# Reshaping an antibody Fv against a bacterial CENP-V/GFA protein

The starting design was an antibody Fv that sat on its target, a bacterial CENP-V/GFA domain-containing protein, mainly through its heavy-chain loops. All structures and binding outcomes here were computed, not measured.

Target: MLEGTCLCGSVRWNLSSIPTSATACSCTACRRYGTLWAYGWEGEEVTLSGQTTAFVRGDSLSFNFCPACGNVSHWRGLGTNEQGKRRVAVNLRLTEPGPIENVPIRHFDGLDSWESRPDDGKCVKDMWF

Starting Fv: VH: QVQLQESGPGLVKPSETLSLTCTVSGFSMFGFSLHWVRQAPGKGLEWLGVIDSFEAIDYNTPFTSRLTISVDTSKNQFSLKLSSVTAADTAVYYCARSPLDGDIHWGQGTLVTVSS VL: EIVLTQSPDFQSVTPKEKVTITCRASQSVIDDLHWYQQKPDQSPKLLIKHASTLESGIPSRFSGSGSGTDFTLTINSLEAEDAATYYCQQNLNRKWTFGQGTKLEIK

Backbone model:
Amino acid sequence: MLEGTCLCGSVRWNLSSIPTSATACSCTACRRYGTLWAYGWEGEEVTLSGQTTAFVRGDSLSFNFCPACGNVSHWRGLGTNEQGKRRVAVNLRLTEPGPIENVPIRHFDGLDSWESRPDDGKCVKDMWF
Amino acid sequence: QVQLQESGPGLVKPSETLSLTCTVSGFSMFGFSLHWVRQAPGKGLEWLGVIDSFEAIDYNTPFTSRLTISVDTSKNQFSLKLSSVTAADTAVYYCARSPLDGDIHWGQGTLVTVSS
Amino acid sequence: EIVLTQSPDFQSVTPKEKVTITCRASQSVIDDLHWYQQKPDQSPKLLIKHASTLESGIPSRFSGSGSGTDFTLTINSLEAEDAATYYCQQNLNRKWTFGQGTKLEIK
């Protein structure tokens, strides 16, 4: 079980388990937010609480941030799959680094190729400062 | 370069199922959506539905009982099935990619004629 | 469902003139309104995104304006190659709808 909270504490997420990778996306939004993503299905691997403001990008997802402190908490899919499940990703920067420091980084090229780059051996601790 | 190619039979008999495939190359499935649009001869554009890289699906309301959209992410291949077709379903069918960032790309379209 | 109504349905135009096409939405789409050009036997081509942003590679004679429910596509100094059908399209909630189209012909 892993928990993340925004800076002021009003927005929270929970992951059912430690993620096997942390995604760093180079797209214009993700680069500016500086986020590391872990994915799940809302109401299954991921639970979300607290009030957020949504910033819709494209037609697939919205970025959700705390209106009080500005922290980007998660993105949330705009629709559901055939099983009624909604895809979400949580910002791993909202959790303490200890439990996830050795989780591998998945570098995703969100600008050009839309593919993962080859594994470079970096972990969350290598991107924490 | 992103490339979209629609394929399927050009002729379908009434009451049968129209099946089309859109193959997308030059990118991964993450962060985008694939739309299906059709245009009957001499008519405007009609949105049919969407599936995104998270397999979330929405259909245009008139088609919810007849339309199935799906994806095979291992092949970057999107499918459309429209059941119980009539002559009114004769149209050019397009797939279109709507990315998170960048340009919307349309396929060249494929004509499907519904005729006995 | 968000209905988009274009005006006019058809216009015969002279090269070098300014052309204005309007699109009215049945409810606010904020700025999630896009313009397409379609020539005979071709797929639609995106011209303007988010009401006013010119798509890469589109000539500067095309421009878009508006927000909410009322939108305008303008062609300054029409070229012969601009004879086509023009559609507005919205995706406020990922469900696309299209205007009925405006056909421009050269006199």
């Amino acid at each position: 079980m892993l928990e993340g909270t925004c800076l002021c504490g009003s927005v929270r997420w929970n992951l059912s388990s430690i993620p096997t990778s942390a995604t760093a996306c180079s797209c214009t939004a993700c680069r500016r937010y500086g986020t590391l993503w872990a994915y799940g299905w809302e109401g299954e691997e991921v639970t979300l609480s607290g009030q957020t403001t949504a910033f819709v990008r494209g037609d697939s997802l919205s970025f959700n941030f705390c209106p009080a402190c500005g922290n980007v908490s998660h993105w949330r899919g705009l629709g559901t799959n055939e099983q009624g499940k909604r895809r979400v990703a949580v910002n791993l920067r909202l959790t303490e680094p200890g439990p996830i420091e050795n989780v591998p980084i998945r570098h995703f090229d969100g600008l050009d190729s839309w593919e993962s780059r080859p594994d470079d051996g970096k972990c969350v601790k290598d991107m924490w400062f | 370069q992103v490339q979209l190619q629609e394929s399927g039979p050009g002729l379908v008999k009434p009451s049968e199922t129209l099946s089309l495939t859109c193959t997308v190359s030059g990118f991964s499935m993450f962060g985008f959506s694939l739309h299906w649009v059709r245009q009957a001869p001499g008519k405007g554009l009609e949105w049919l539905g969407v599936i995104d890289s998270f397999e979330a699906i929405d259909y245009n309301t008139p088609f919810t009982s007849r339309l199935t959209i799906s994806v095979d992410t291992s092949k970057n291949q999107f499918s459309l099935k429209l059941s119980s077709v009539t002559a009114a379903d004769t149209a050019v069918y397009y797939c279109a990619r709507s990315p998170l960032d960048g340009d919307i790309h349309w396929g060249q379209g494929t004509l499907v004629t519904v005729s006995s | 469902e968000i209905v988009l109504t274009q005006s006019p349905d058809f216009q015969s135009v002279t090269p070098k003139e300014k052309v204005t096409i309007t699109c009215r939405a049945s409810q606010s789409v904020i700025d999630d309104l896009h313009w397409y050009q379609q020539k005979p036997d071709q797929s639609p081509k995106l011209l303007i995104k988010h009401a006013s942003t010119l798509e890469s590679g589109i000539p500067s004679r095309f421009s878009g304006s508006g927000s909410g429910t009322d939108f305008t596509l303008t062609i300054n100094s029409l070229e012969a190659e601009d004879a086509a059908t023009y559609y507005c399209q919205q995706n406020l909630n990922r469900k696309w709808t299209f205007g009925q189209g405006t056909k421009l012909e050269i006199k």

Numbering is sequential along each chain. Binder residues carry HC (heavy) or LC (light), and unlabelled ones belong to the target.

HC Ser33, HC His35, HC Ser98 and LC Arg94 hydrogen-bonded to the target's Asp59. HC Phe27 and HC Leu100 leaned on Trp114, HC Phe54 lay against Leu61, Trp75 and Arg87, and HC Asp101 formed a salt bridge with Arg57.

## The heavy-chain loops and the Asp59 site

In round 1, HC Ser28 to Thr appeared inconsequential for predicted binding. This CDR-H1 residue kept its hydrogen bond to the Trp114 backbone and its contact with Glu115, but stopped packing against Trp114. The shared hydroxyl may explain the tolerance. The start remained the baseline.

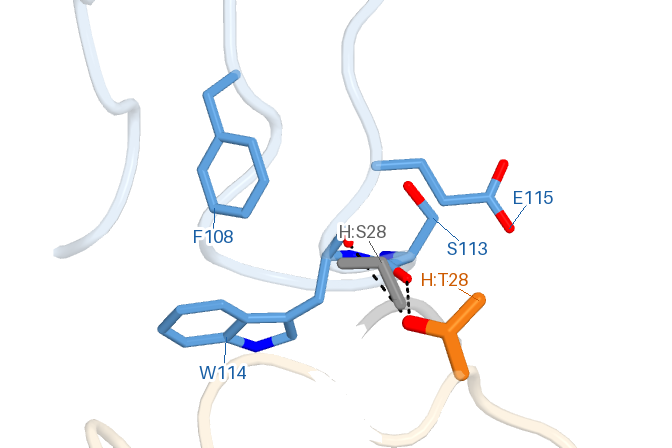
HC Ser28 to Thr near Trp114 and Glu115, with the old side chain gray, the new one orange and target residues blue. Throughout, dashed lines are the polar contacts of just the one model drawn; the description keeps to bonds found in a majority of the models.

After round 2's HC Ser28 to Arg, HC Ser33 to Thr, HC Ile57 to Leu and HC Asp101 to Gly, the modelled interface was plausibly much less stable. The variant could not be placed reliably, so its contacts were unknown. Glycine removed the carboxylate that had paired with Arg57, one possible cause among several.

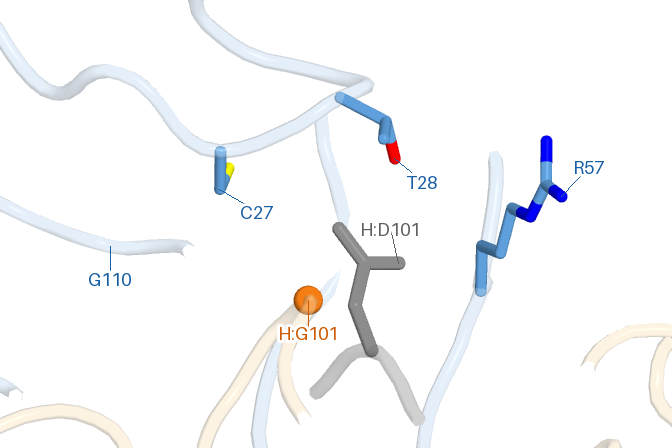
HC Asp101 to Gly beside target Thr28 and Arg57.

The takeaway for round 3, HC Ser33 to Asp with HC Arg97 to Tyr: predicted binding deteriorated sharply. No trustworthy pose emerged. HC Arg97 had only grazed Trp114, whereas HC Ser33 had bonded to Asp59, where another acid would likely be repelled.

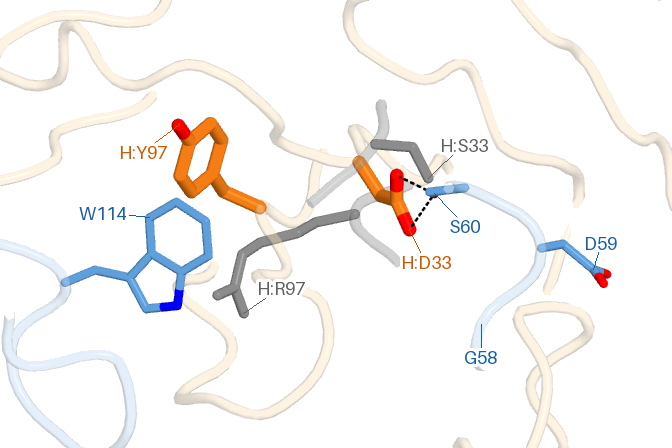
HC Ser33 to Asp and HC Arg97 to Tyr, with target Asp59, Ser60 and Trp114.

Round 4 tested HC Phe32 to Tyr, HC Glu55 to Arg, LC Arg94 to Lys and LC Trp96 to Arg. Verdict: a large predicted loss. LC Arg94 had engaged Asp59 and Leu78, while the others had made only glancing contact. The new arrangement was too uncertain to reveal a cause.

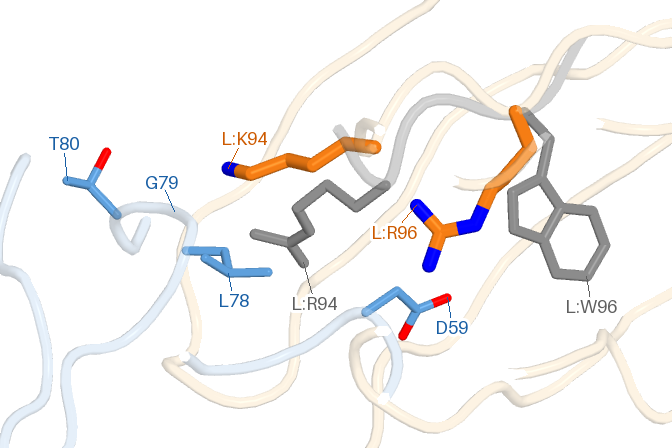
LC Arg94 to Lys and LC Trp96 to Arg, laid onto the earlier pose near target Asp59 and Leu78.

Per the model, round 5's HC Ser33 to Asn and HC Phe54 to Tyr probably impaired recognition, so the baseline stood. The binding geometry was unresolved. Asparagine may have crowded Asp59, or the added hydroxyl may have suited the nonpolar Leu61 and Trp75 poorly.

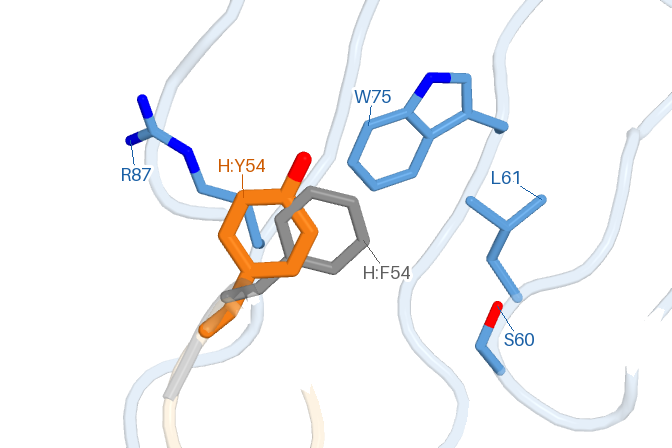
HC Phe54 to Tyr among target Leu61, Trp75 and Arg87.

## The hydrophobic face around Trp114 and Trp75

With round 6's HC Met29 to Asp, HC Phe30 to Tyr, HC Gly31 to Ile and HC Pro99 to Val, the complex was expected to form far more readily. This became the baseline.

In CDR-H1, HC Asp29 formed a salt bridge with Arg106, where methionine had had no steady partner. HC Tyr30 kept Phe108 and traded Tyr39 for Gly110 and Trp114. HC Ile31 reached Leu61 and Trp75, and HC Val99 in CDR-H3 settled against Trp114, both replacing residues that had scarcely met the target. The HC Asp101 bridge to Arg57 disappeared, though LC His50 now rested on that arginine. Burying more nonpolar surface plausibly helped, but no swap was isolated.

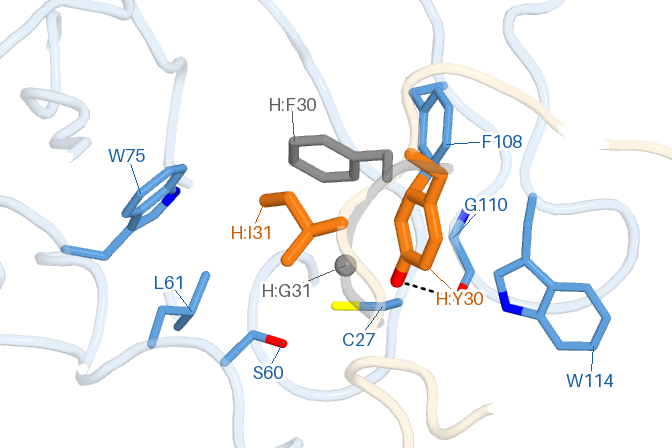
HC Phe30 to Tyr and HC Gly31 to Ile, with target Leu61, Trp75, Phe108 and Trp114.

In round 7, HC Asp29 to Ser plus HC Phe54 to Leu appeared strongly detrimental to predicted binding. Serine gave up the Arg106 bridge, while leucine still met Trp75 and Arg87. The missing charge was the visible suspect, though losing the aromatic ring could also have mattered.

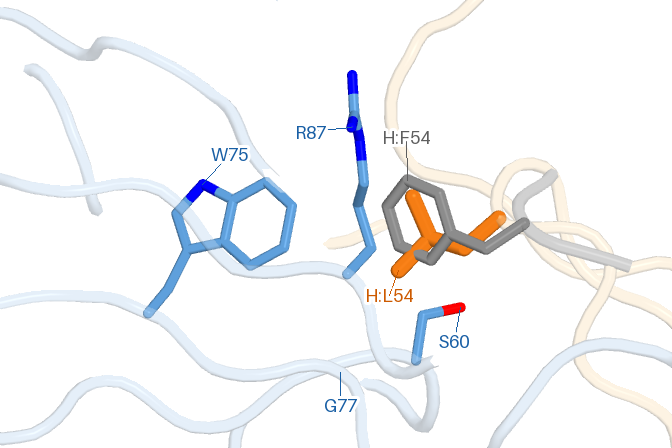
HC Phe54 to Leu beside target Trp75 and Arg87.

After HC Phe32 to Leu and LC Glu55 to Leu in round 8, the modelled interface was plausibly more stable, and both swaps were carried forward. HC position 32 exchanged a backbone hydrogen bond with Ser60 for packing against Trp114. Nearby, HC Ile31 and HC Ser33 picked up Ser60 and HC Tyr30 reached Tyr39, while HC Phe54 left Trp75. This suggested that CDR-H1 had reseated. LC position 55 had no steady contact before or after, but an indirect effect remained possible.

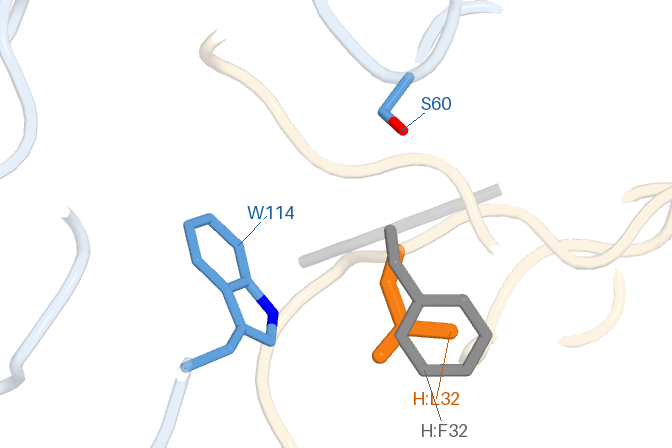
HC Phe32 to Leu with target Ser60 and Trp114.

The takeaway for round 9, HC Ser33 to Thr, HC Phe54 to Ile, HC Ala56 to Val and HC Leu100 to His: computed binding fell steeply. Threonine kept Ser60 but lost Asp59, isoleucine kept Trp41 but lost Arg87, and the more polar histidine let go of Cys27 and Phe63. Valine touched Gly79 and Thr80 as alanine had. A new bridge from HC Asp29 to Arg87 evidently did not compensate.

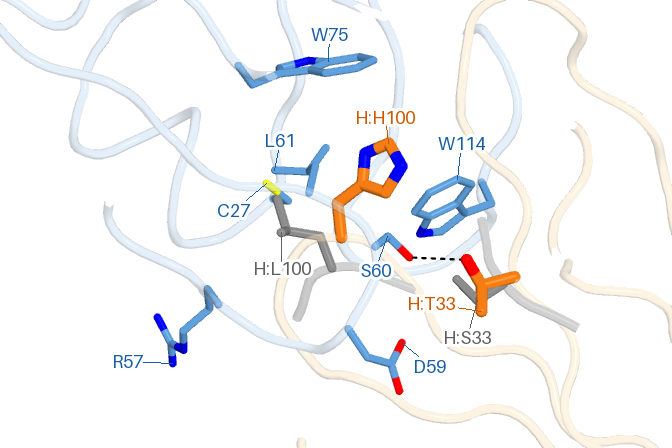
HC Leu100 to His and HC Ser33 to Thr around target Cys27, Asp59, Ser60 and Leu61.

Round 10 tested HC Val99 to Thr alone. Verdict: a large predicted loss. Threonine still lay against Trp114, but HC Leu32 lost that tryptophan, HC Asp101 lost Cys27, and a salt bridge the baseline had between LC Asp31 and Arg57 broke. Valine and threonine are nearly the same shape, so a hydroxyl in a nonpolar spot probably unsettled the surrounding loops.

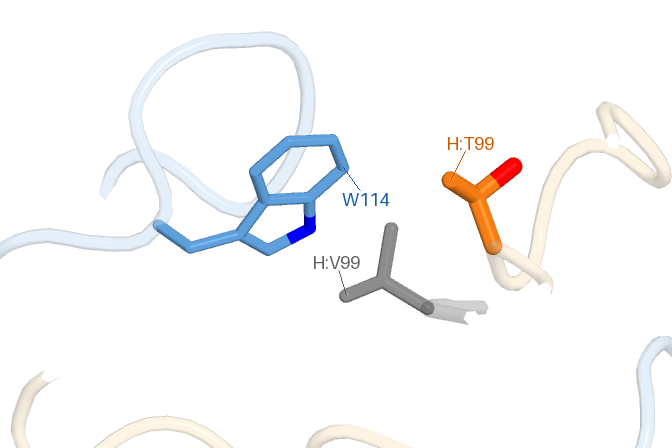
HC Val99 to Thr against target Trp114.

## CDR-H2 and the light chain at Arg57

Per the model, round 11's HC Phe54 to Tyr, HC Ala56 to Leu, HC Leu100 to Gly and LC His50 to Gln probably impaired recognition severely. There was no dependable structure to inspect. Glycine removed a side chain that had covered Cys27, Leu61, Phe63 and Trp114, a likely cost, but the CDR-H2 swaps or losing the histidine beside Arg57 could have contributed.

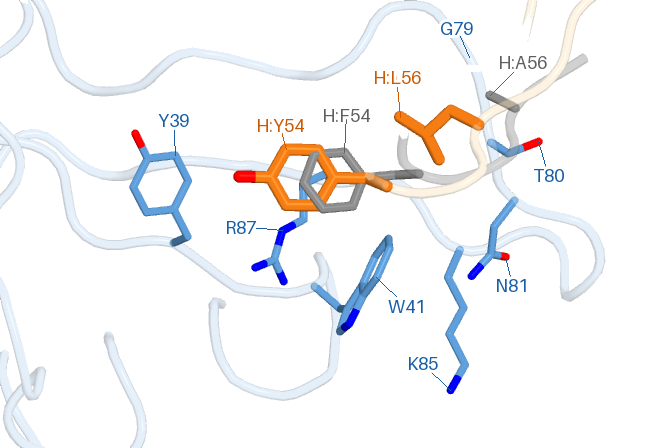
HC Ala56 to Leu and HC Phe54 to Tyr near target Trp41, Gly79, Thr80 and Arg87.

With LC Asp31 to Glu in round 12, the complex was expected to form much less readily. This CDR-L1 residue lost its Arg57 salt bridge and found no steady replacement. Since the charge was unchanged, the extra methylene presumably put the carboxylate out of position.

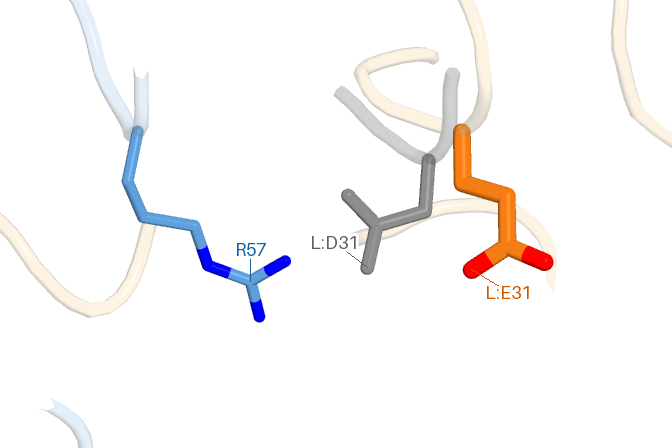
LC Asp31 to Glu beside target Arg57.

In round 13, HC Phe54 to His with LC Asp31 to Ser appeared very harmful to predicted binding. Histidine retained Arg87 but lost Trp41, and neutral serine could not form the Arg57 bridge. A hydrogen bond from LC Asn91 to Asp59 also vanished. The broken bridge echoed round 12, although either swap might have hurt.

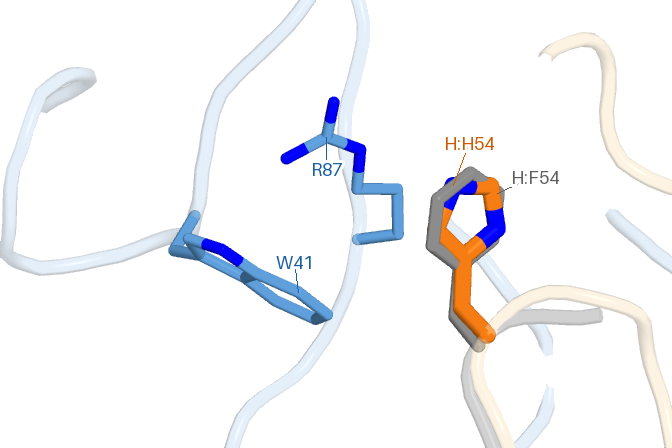
HC Phe54 to His with target Trp41 and Arg87.

## CDR-L3 at Gly58 and CDR-H1 at Phe108

After LC Asn93 to Gly in round 14, the modelled interface was plausibly more stable, and the swap joined the baseline. Asparagine had merely brushed Val56, Gly58 and Leu78. Glycine made a main-chain hydrogen bond with Gly58, and LC Asn91 gained one with the Asp59 backbone, though HC Leu100 slipped off Cys27. Being small and flexible, glycine likely let the two backbones approach.

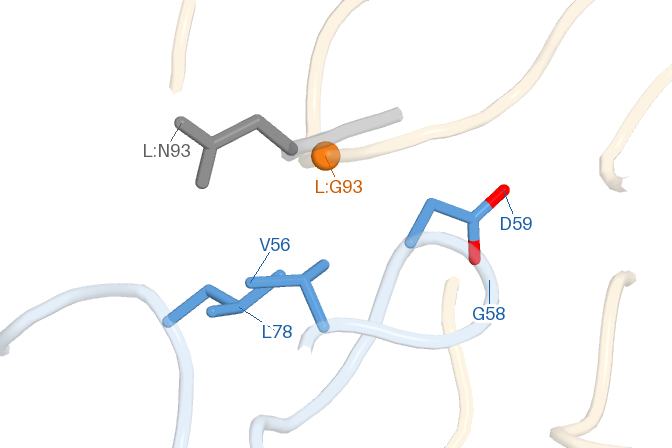
LC Asn93 to Gly near target Val56, Gly58 and Asp59.

The takeaway for round 15, HC Tyr30 to Phe: predicted binding held about steady, and tyrosine stayed. Phenylalanine kept Tyr39, Phe108 and Trp114 and added Cys25, suggesting that the ring mattered more than the hydroxyl.

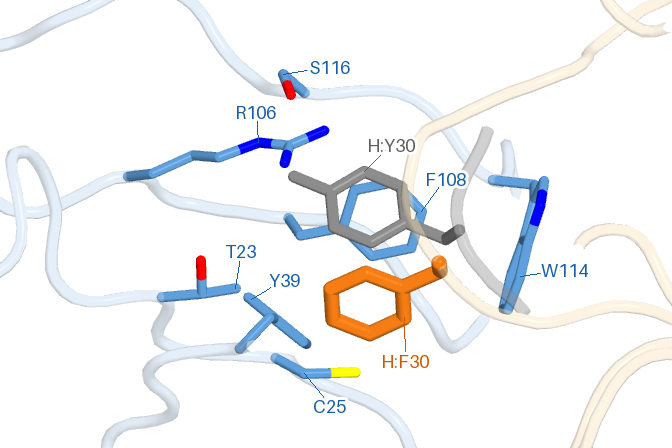
HC Tyr30 to Phe among target Cys25, Tyr39, Phe108 and Trp114.

## What this target wants

The best design came from round 14 and was predicted to be far better than the start. It carried HC Asp29, HC Tyr30, HC Ile31, HC Leu32, HC Val99, LC Leu55 and LC Gly93.

Final Fv: VH: QVQLQESGPGLVKPSETLSLTCTVSGFSDYILSLHWVRQAPGKGLEWLGVIDSFEAIDYNTPFTSRLTISVDTSKNQFSLKLSSVTAADTAVYYCARSVLDGDIHWGQGTLVTVSS VL: EIVLTQSPDFQSVTPKEKVTITCRASQSVIDDLHWYQQKPDQSPKLLIKHASTLLSGIPSRFSGSGSGTDFTLTINSLEAEDAATYYCQQNLGRKWTFGQGTKLEIK

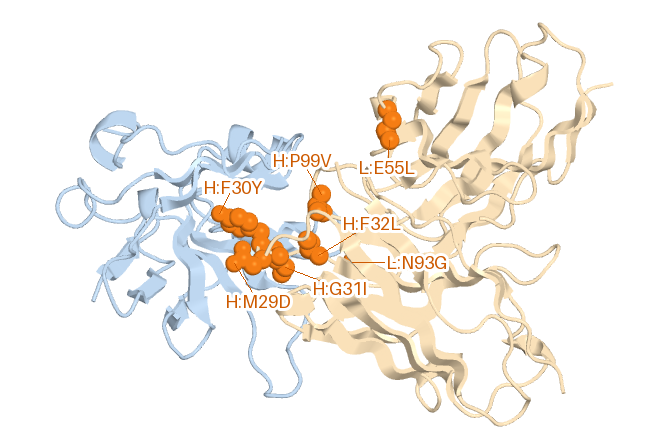
The whole final complex, with the target pale blue, the binder pale orange and side chains that differ from the start as orange spheres.

The predictions favored nonpolar cover for the target's hydrophobic face: an aromatic ring at HC 30, and aliphatic side chains at HC 32 and HC 99 for Trp114, at HC 31 for Trp75, and at HC 100 for Leu61 and Phe63.

The target loop from Arg57 to Ser60 favored precisely placed polar partners. LC Asp31 supplied a short acid for Arg57, and LC Gly93 paired with the Gly58 backbone. HC Ser33, HC His35, HC Ser98, LC Asn91 and LC Trp96 hydrogen-bonded to Asp59. Elsewhere, HC Asp101 held Thr28, while the HC Asp29 bridge to Arg106 was not among the final contacts.

The clearest things to avoid, by these predictions, were a hydroxyl at HC 99 and a longer acid at LC 31, both seemingly conservative swaps. Every variant replacing HC Ser33, HC Phe54 or HC Leu100 also fared worse, but always alongside other swaps, so the case for keeping each was less direct.